# Mutations at the interface of a minibinder designed against a DUF2147 protein

The starting design is a helical minibinder of 93 residues that rests against strands and adjoining loops of a DUF2147 domain-containing protein from Paracoccus. All structures and outcomes described here are computed, and none has been checked at the bench.

Target sequence: MKLASLLFPLALIAAQPAFAADPLAGIWQTSPGRDGGFGHVQIKPCGAGLCGTVVRTFDASGKAVQASDLGAAILDQVQPTGGGGYGEGRIINPESGRSYTARLTLRGDQLDVGGCILMICRNAGTWQRVE

Starting binder sequence: SEETAFEVYEVVPGMNAAELREAARNIGRYYRQLREQGEASEEEREQARLLLEFLRDLIELAERGEPSEEDVRRAFQRYLRRIREVHRRFHNQ

In silico complex, binder last:
């Protein structure tokens, strides 16, 4: 009596589900601040939403600099709301550290960026897609 | 609260009269709802009244043309002073 001792574990390599990248993801150039400086914010998935951080900073002439807000969290857990809208997360002013309910509208390569406090909402600028 | 007042002040300089009116209507509607349901404290109602008065002052400034930073700052300083008075009244120290 011969025992067949070959047990092949059938390892199914599950194809990872292909997620379409959220169109908000990428690198965005901020509207200029009071001193004319601006930044690049990288937006990418984080937890159940999207987060944005400052990855480059520039002076008013467009020269790369080491500004104090480099590495700052700007967007935290923003959620798509449909129709190119994003909300429910936070937008943070890196100069004051104050945060507000985020309100974003994606329009092709433009992103209208704003925040709300006590139902008072302001558009803080329009960002341009870099990547 | 005082922190909320500074948050409002950070937001309002970029708003025109139409945006300020919409905000005032929304705030007034919300607090009217809470009052009718008995869900707004006296302190919260006073804070809402002061915020609405501040927004009304800003609307008036915006309707006269382009308000100066000094005019907006004066309106805010009055609002902040009254918010502090409300805080002291309800948290007497």
């Amino acid at each position: 009596m011969k025992l067949a001792s070959l047990l092949f574990p059938l390892a199914l390599i599950a194809a990872q589900p292909a997620f379409a990248a959220d169109p908000l993801a990428g690198i965005w150039q901020t509207s200029p601040g009071r001193d004319g400086g601006f930044g690049h914010v990288q937006i990418k998935p984080c937890g159940a939403g999207l987060c944005g951080t400052v990855v480059r900073t520039f002076d008013a002439s467009g020269k790369a600099v080491q500004a104090s807000d480099l590495g700052a969290a700007i967007l935290d857990q923003v959620q798509p709301t449909g129709g190119g809208g994003y909300g429910e997360g936070r937008i943070i002013n890196p100069e004051s550290g104050r945060s507000y309910t985020a309100r974003l509208t994606l329009r092709g390569d433009q992103l209208d960026v704003g925040g709300c406090i006590l139902m008072i909402c302001r558009n803080a600028g329009t960002w341009q897609r870099v990547e | 609260s005082e922190e909320t007042a500074f948050e409002v002040y950070e937001v309002v300089p970029g708003m025109n009269a139409a945006e300020l009116r919409e905000a005032a209507r929304n705030i007034g509607r919300y607090y009217r709802q809470l009052r009718e349901q008995g869900e707004a404290s006296e302190e919260e109602r006073e804070q809402a009244r002061l915020l609405l008065e501040f927004l009304r002052d800003l609307i008036e400034l915006a309707e006269r043309g382009e308000p100066s930073e000094e005019d907006v700052r004066r309106a805010f300083q009055r609002y902040l002073r009254r918010i502090r008075e409300v805080h002291r009244r309800f948290h007497n120290q």

Binder helix 1 lies along the site. Its Glu10 hydrogen-bonds to target Asn93, Ser96 and Tyr100, while Glu7 and Val11 lean on target Tyr100 and Ile117. The target's hydrophobic turn, Ile117 to Ile120, is met by several helices: binder Thr4 touches Leu118, Asn26 and Tyr30 contact Met119, and Val8, Met15, Ala23, Ile27 and Leu51 gather around Ile120. Each mutant is built on and compared with the best design so far, called the template.

## 1. Phe6Asp + Glu7Arg

Phe6Asp + Glu7Arg scores far below the template. In helix 1, Phe6 only grazes target Arg98, whereas Glu7 rests on target Tyr100 and Ile117. The mutant has no reliable docked position. Arg7 may be repelled by target Arg98, but the two mutations cannot be separated.

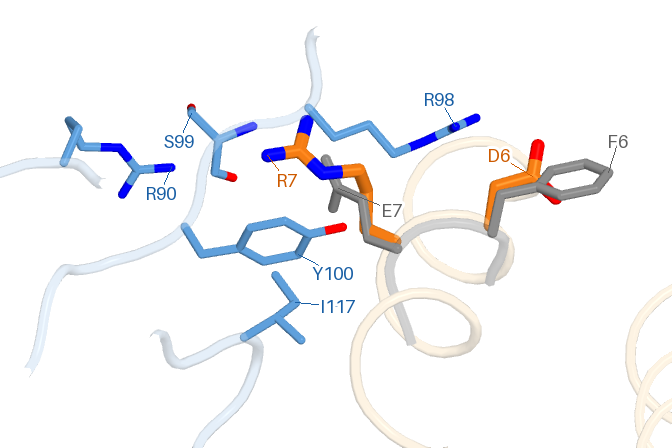
Glu7Arg and Phe6Asp are overlaid on the template's pose near target Arg98, Tyr100 and Ile117, with old side chains gray, new ones orange and target residues blue. Throughout, dashed lines are the polar contacts of just the one model drawn; the text goes by what most predictions agree on, which may be fewer bonds.

## 2. Glu7His + Asn26Met

Glu7His + Asn26Met is predicted to diminish binding sharply. A ring replaces the flexible glutamate beside target Tyr100, and helix 2 loses the amide that meets target Met119. The resulting complex is too uncertain to show which change matters.

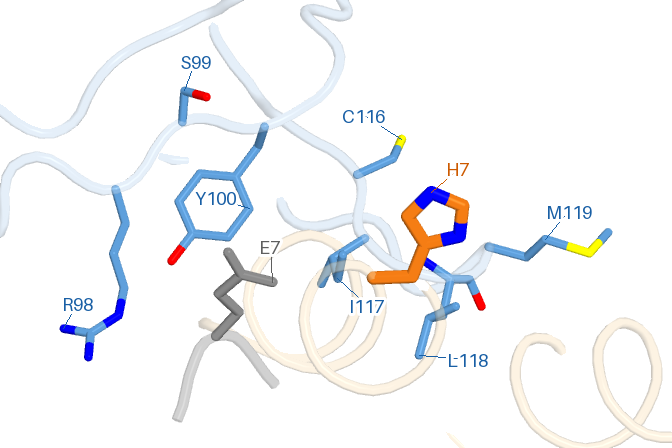
Glu7His is overlaid on the template's pose beside target Tyr100 and Ile117.

## 3. Thr4Trp + Glu7Trp

Thr4Trp + Glu7Trp is expected to be a much weaker binder. Thr4 and Glu7, one helical turn apart, cover target Leu118, Ile117 and Tyr100. Two indole rings may be too bulky for that space, and no convincing fit emerges.

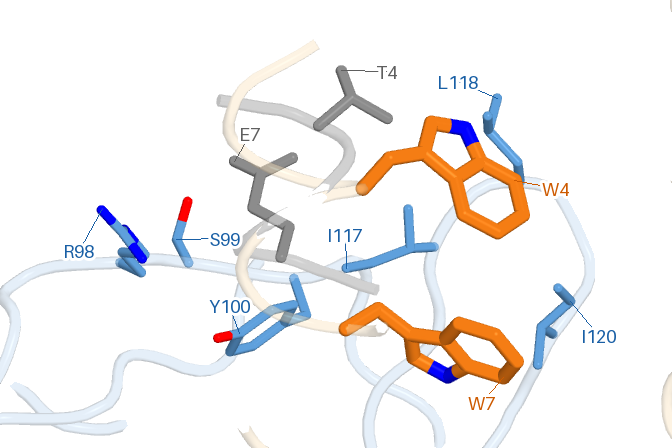
Glu7Trp and Thr4Trp are shown with target Tyr100, Ile117 and Leu118.

## 4. Glu10Asp + Ala23Ile

With Glu10Asp + Ala23Ile, the design scores far below the template and loses its defined placement. Aspartate keeps the charge of Glu10 but, one carbon shorter, may not reach target Asn93, Ser96 and Tyr100. Isoleucine in helix 2 could also crowd target Ile120.

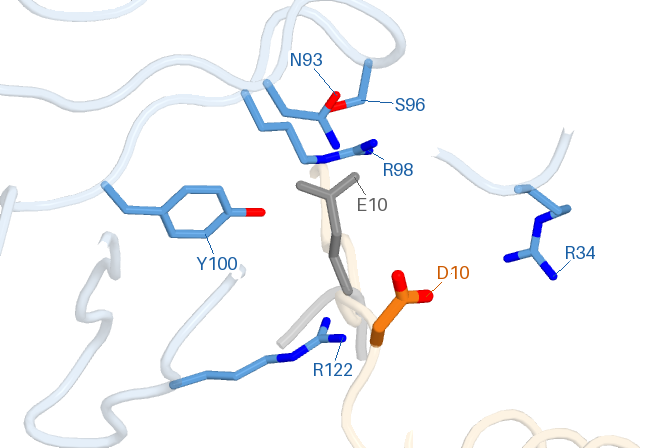
Glu10Asp is superimposed on the template's pose among target Asn93, Ser96, Arg98 and Tyr100.

## 5. Phe6Arg + Arg45Asp

Phe6Arg + Arg45Asp is predicted to diminish binding greatly, leaving no dependable complex. The contacts explain little, since Phe6 is marginal and Arg45, in helix 3, has no lasting target partner. Repulsion between binder Arg6 and target Arg98 is one possibility.

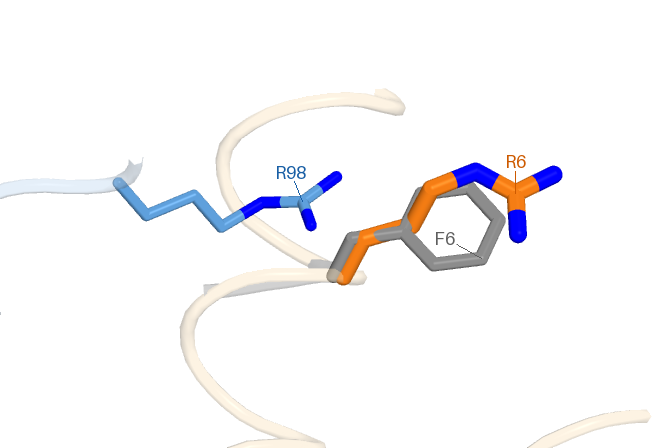
Phe6Arg is placed on the template's pose next to target Arg98.

## 6. Asn26Leu + Leu51Val

Asn26Leu + Leu51Val scores far below the template. Asn26 touches target Met119, and Leu51 reaches target Ile120 from helix 3. Valine is shorter and less suited to helices than leucine, which might loosen this packing, although the mutant's contacts cannot be assigned.

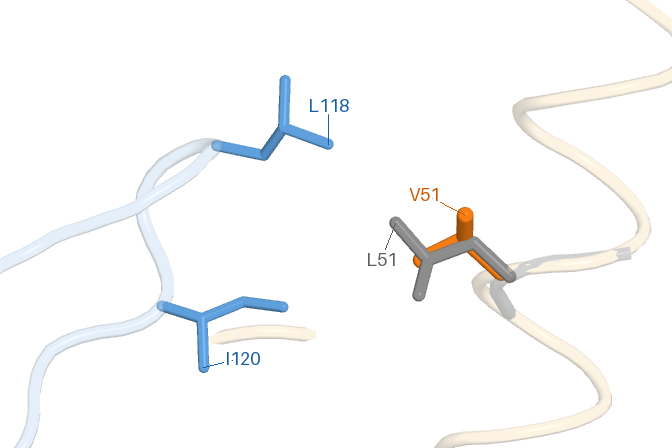
Leu51Val is overlaid on the template's pose near target Leu118 and Ile120.

## 7. Val11Leu + Ile27Val

Val11Leu + Ile27Val is expected to be a stronger binder and becomes the template. Leu11 keeps valine's contacts with target Tyr100 and Ile117, adds Cys116, and exchanges packing against Arg122 for a backbone hydrogen bond. Val27, in helix 2, still meets target Ile120. Binder Glu7 and Pro13 also gain backbone hydrogen bonds, to target Tyr100 and Arg122 respectively. Enlarging one hydrophobic side chain while trimming another may let helix 1 settle more snugly on the strands.

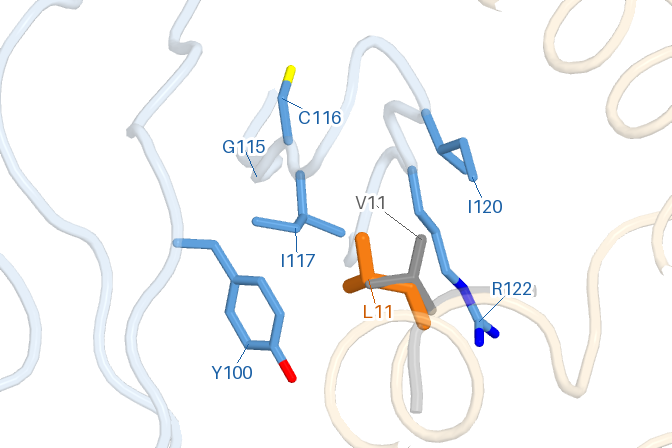
Val11Leu is shown with target Tyr100, Cys116, Ile117 and Arg122.

## 8. Pro13Lys + Met15Phe

Pro13Lys + Met15Phe, in the loop after helix 1, is expected to be a weaker binder. Phe15 adds target Arg122 to methionine's contact with Ile120, and binder Leu11 and Val12 gain packing. However, Lys13 loses the backbone hydrogen bond to Arg122, binder Glu7 parts from target Tyr100, and binder Glu3 loses a salt bridge to target Arg98. A positive charge near Arg122 may cost more than the extra packing returns.

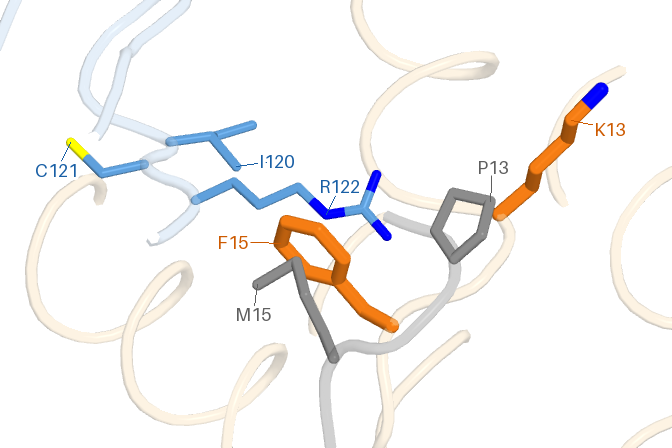
Met15Phe and Pro13Lys appear beside target Ile120, Cys121 and Arg122.

## 9. Phe6Arg + Met15Phe

Phe6Arg + Met15Phe scores far below the template and cannot be docked reliably. In the template, Phe6 lies against target Arg98 and Met15 against target Ile120. Both mutants carrying Arg6 fare badly, consistent with repulsion from Arg98, though neither isolates it.

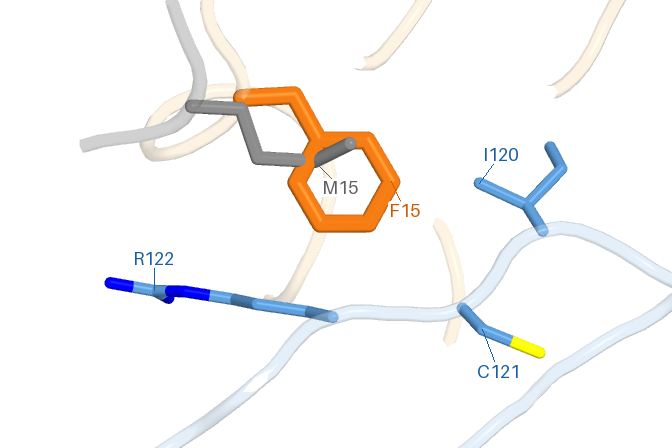
Met15Phe is drawn with target Ile120, Cys121 and Arg122.

## 10. Glu7Ala + Gly28Ala

Glu7Ala + Gly28Ala is predicted to boost binding, and both mutations are carried forward. Ala7 gives up glutamate's contacts with target Arg98 and Ile117 but retains the packing and backbone hydrogen bond with Tyr100, so the long side chain seems dispensable. Position 28, in helix 2, has no persistent target contact before or after. Alanine favors helices more than glycine does, so it may contribute by steadying the fold.

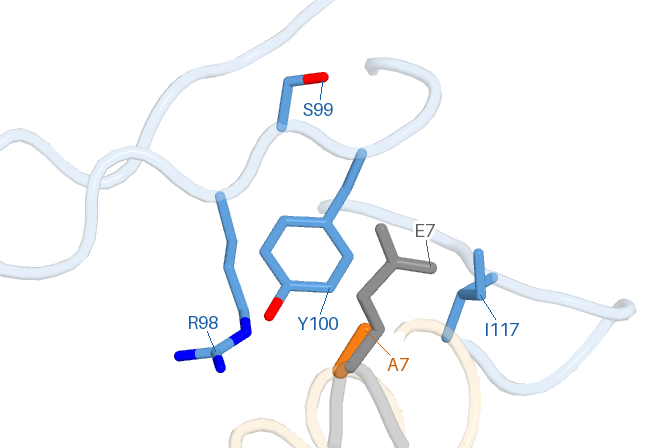
Glu7Ala is shown near target Arg98, Tyr100 and Ile117.

## 11. Thr4Leu + Ala7Ile

For Thr4Leu + Ala7Ile, the expectation is a much weaker binder with no settled placement. Thr4 sits against target Ile117 and Leu118, and Ala7 against Tyr100. Although these partners suit hydrophobic residues, two bulky branched side chains may push helix 1 away.

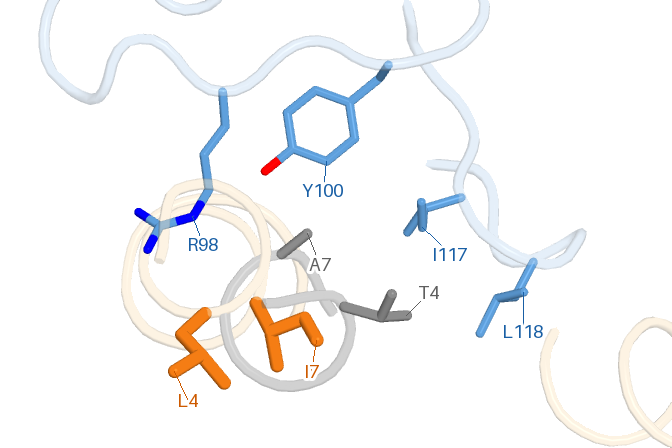
Ala7Ile and Thr4Leu are superimposed on the template's pose by target Tyr100, Ile117 and Leu118.

## 12. Leu51Ala + Leu55Lys

Leu51Ala + Leu55Lys is predicted to diminish binding severely. Both helix 3 leucines touch target Ile120, and Leu51 also meets Leu118. Shortening one and charging the other probably spoils this hydrophobic surface, and no trustworthy interface remains.

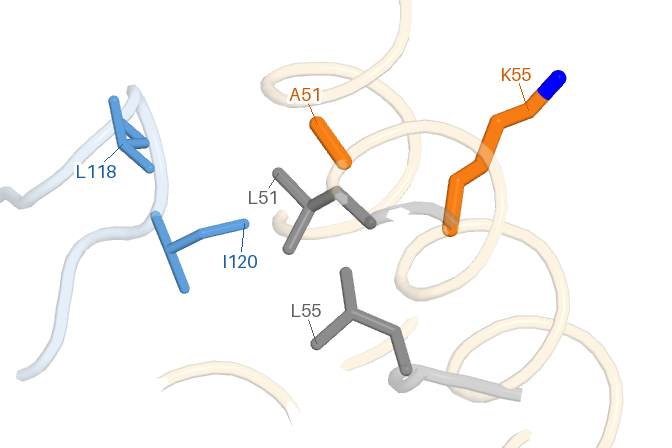
Leu51Ala and Leu55Lys appear with target Leu118 and Ile120.

## 13. Glu10Gln + Met15Arg

Glu10Gln + Met15Arg scores far below the template, with an uncertain binding mode. Besides its hydrogen bonds, the template's Glu10 forms a salt bridge with target Arg98, which neutral glutamine cannot do. Met15 now rests on target Arg122, where arginine would bring like charges together. Either mutation could be responsible.

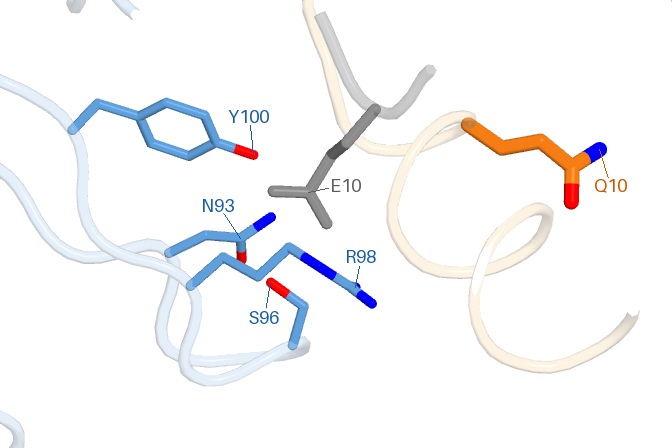
Glu10Gln is overlaid on the template's pose among target Asn93, Ser96, Arg98 and Tyr100.

## 14. Val8Ala + Pro13Asp

Val8Ala + Pro13Asp scores about level with the template and is not kept. Val8 contacts target Ile120, whereas Ala8 merely brushes Ile117. Binder Leu11 and Val12 pick up contacts with Ile120, perhaps compensating. Asp13 preserves proline's backbone hydrogen bond to target Arg122.

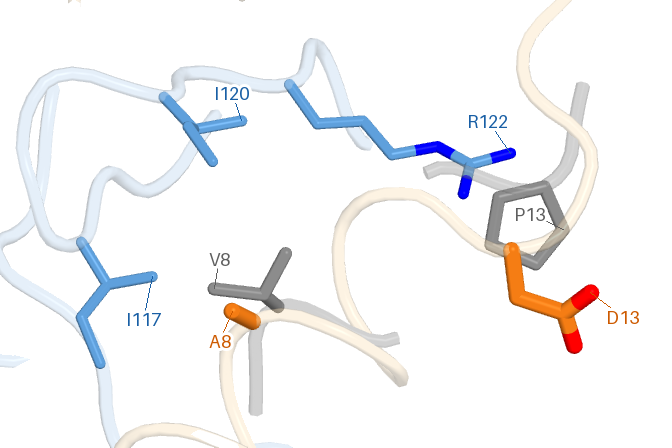
Val8Ala and Pro13Asp are shown with target Ile117, Ile120 and Arg122.

## 15. Pro13Glu + Met15Phe

Pro13Glu + Met15Phe scores above the template and replaces it. Glu13 keeps the backbone hydrogen bond to target Arg122, and Phe15 takes over methionine's packing there. Binder Leu11 gains target Cys116, Ile120 and Arg122 while leaving Ile117, and binder Val8 and Leu55 lose touch with Ile120. The contrast with Pro13Lys + Met15Phe suggests that an acidic residue suits the surroundings of Arg122 better than a basic one. However, the templates differ, and Glu13 shows no salt bridge.

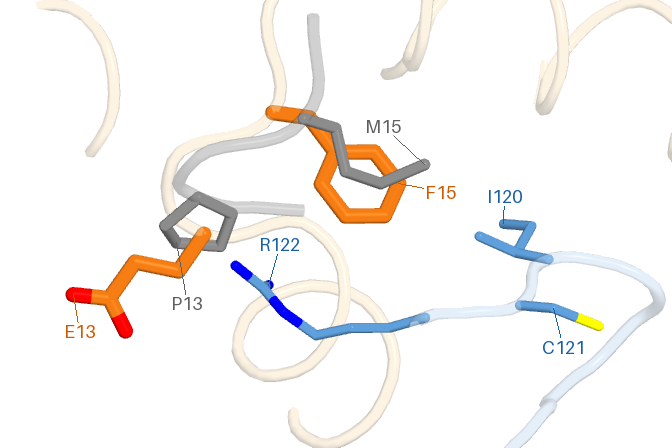
Met15Phe and Pro13Glu are drawn beside target Ile120, Cys121 and Arg122.

## 16. Thr4Ser + Asn26Phe

Thr4Ser + Asn26Phe is expected to be a far weaker binder and lacks a clear docking position. Serine removes a methyl group beside target Ile117 and Leu118, while phenylalanine adds a large ring beside target Met119. Lost packing, crowding or both may be involved.

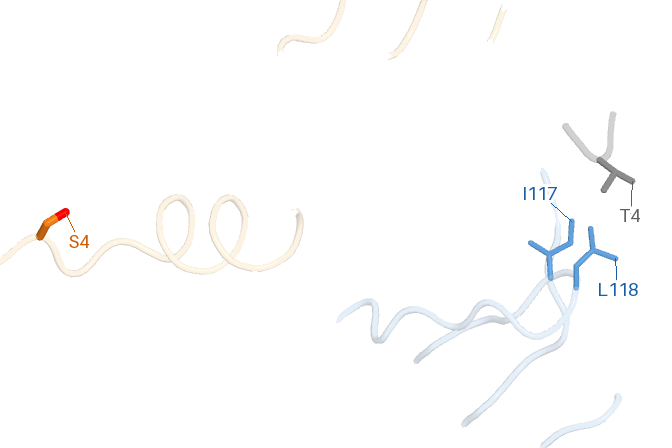
Thr4Ser is placed on the template's pose near target Ile117 and Leu118.

## 17. Leu11Val + Glu13Pro

Leu11Val + Glu13Pro is predicted to diminish binding greatly, with no credible complex. It shortens the side chain spanning target Tyr100, Cys116, Ile120 and Arg122 and removes the acid near Arg122. The starting design docks with both restored residues, so their effect probably depends on context. For example, Val11 may fill too little space once binder Ile27 has become valine.

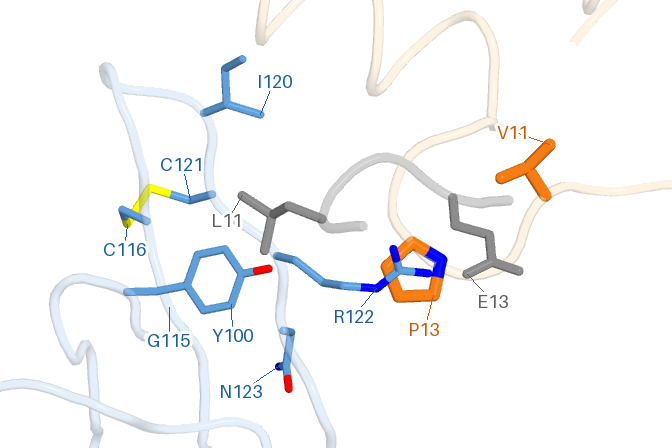
Leu11Val and Glu13Pro are overlaid on the template's pose with target Tyr100, Cys116, Ile120 and Arg122.

## 18. Glu10Met + Leu51Phe

Glu10Met + Leu51Phe scores far below the template, and its interface is unresolved. Methionine cannot reproduce glutamate's hydrogen bonds to target Asn93, Ser96 and Tyr100. Phenylalanine may also overfill the space beside target Leu118 and Ile120.

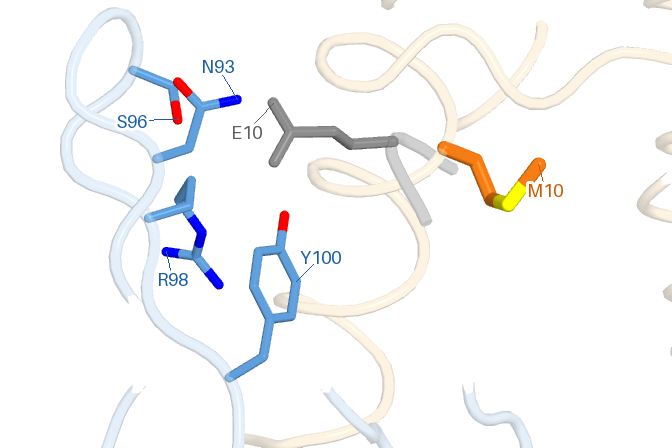
Glu10Met is shown among target Asn93, Ser96, Arg98 and Tyr100.

## The final design and what the target favors

The best design is mutant 15, which carries Glu7Ala + Val11Leu + Pro13Glu + Met15Phe + Ile27Val + Gly28Ala. It scores far above the starting design, and its interface is predicted with confidence.

Final binder sequence: SEETAFAVYELVEGFNAAELREAARNVARYYRQLREQGEASEEEREQARLLLEFLRDLIELAERGEPSEEDVRRAFQRYLRRIREVHRRFHNQ

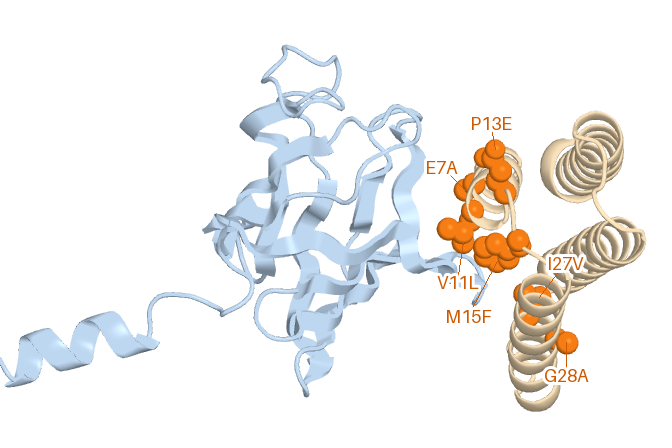
The final complex shows the target in pale blue and the binder in pale orange, with side chains that differ from the start as orange spheres.

Because the mutations come in pairs, preferences at single positions are inferences. The predictions favor a glutamate at binder position 10, with the reach and charge to engage target Asn93, Ser96 and Tyr100. Beside it, they favor a small alanine at 7 against target Tyr100 and a leucine at 11 bridging Tyr100 and the hydrophobic turn. Around target Ile120, they favor modest aliphatic side chains, namely binder Ala23, Val27 and Leu51, with Thr4, Asn26 and Tyr30 covering the rest of the turn. Near target Arg122, the preferred binder loop combines an acidic residue at 13 with an aromatic one at 15.

The predictions argue against positive charges at binder positions 6, 7, 13 and 15, near target Arg98 and Arg122, and against rings or bulky branched residues at 4 and 7. Every mutant that replaces Thr4, Glu10, Asn26 or Leu51 scores far below its template, even when the substitution is conservative, so these binder residues appear best retained.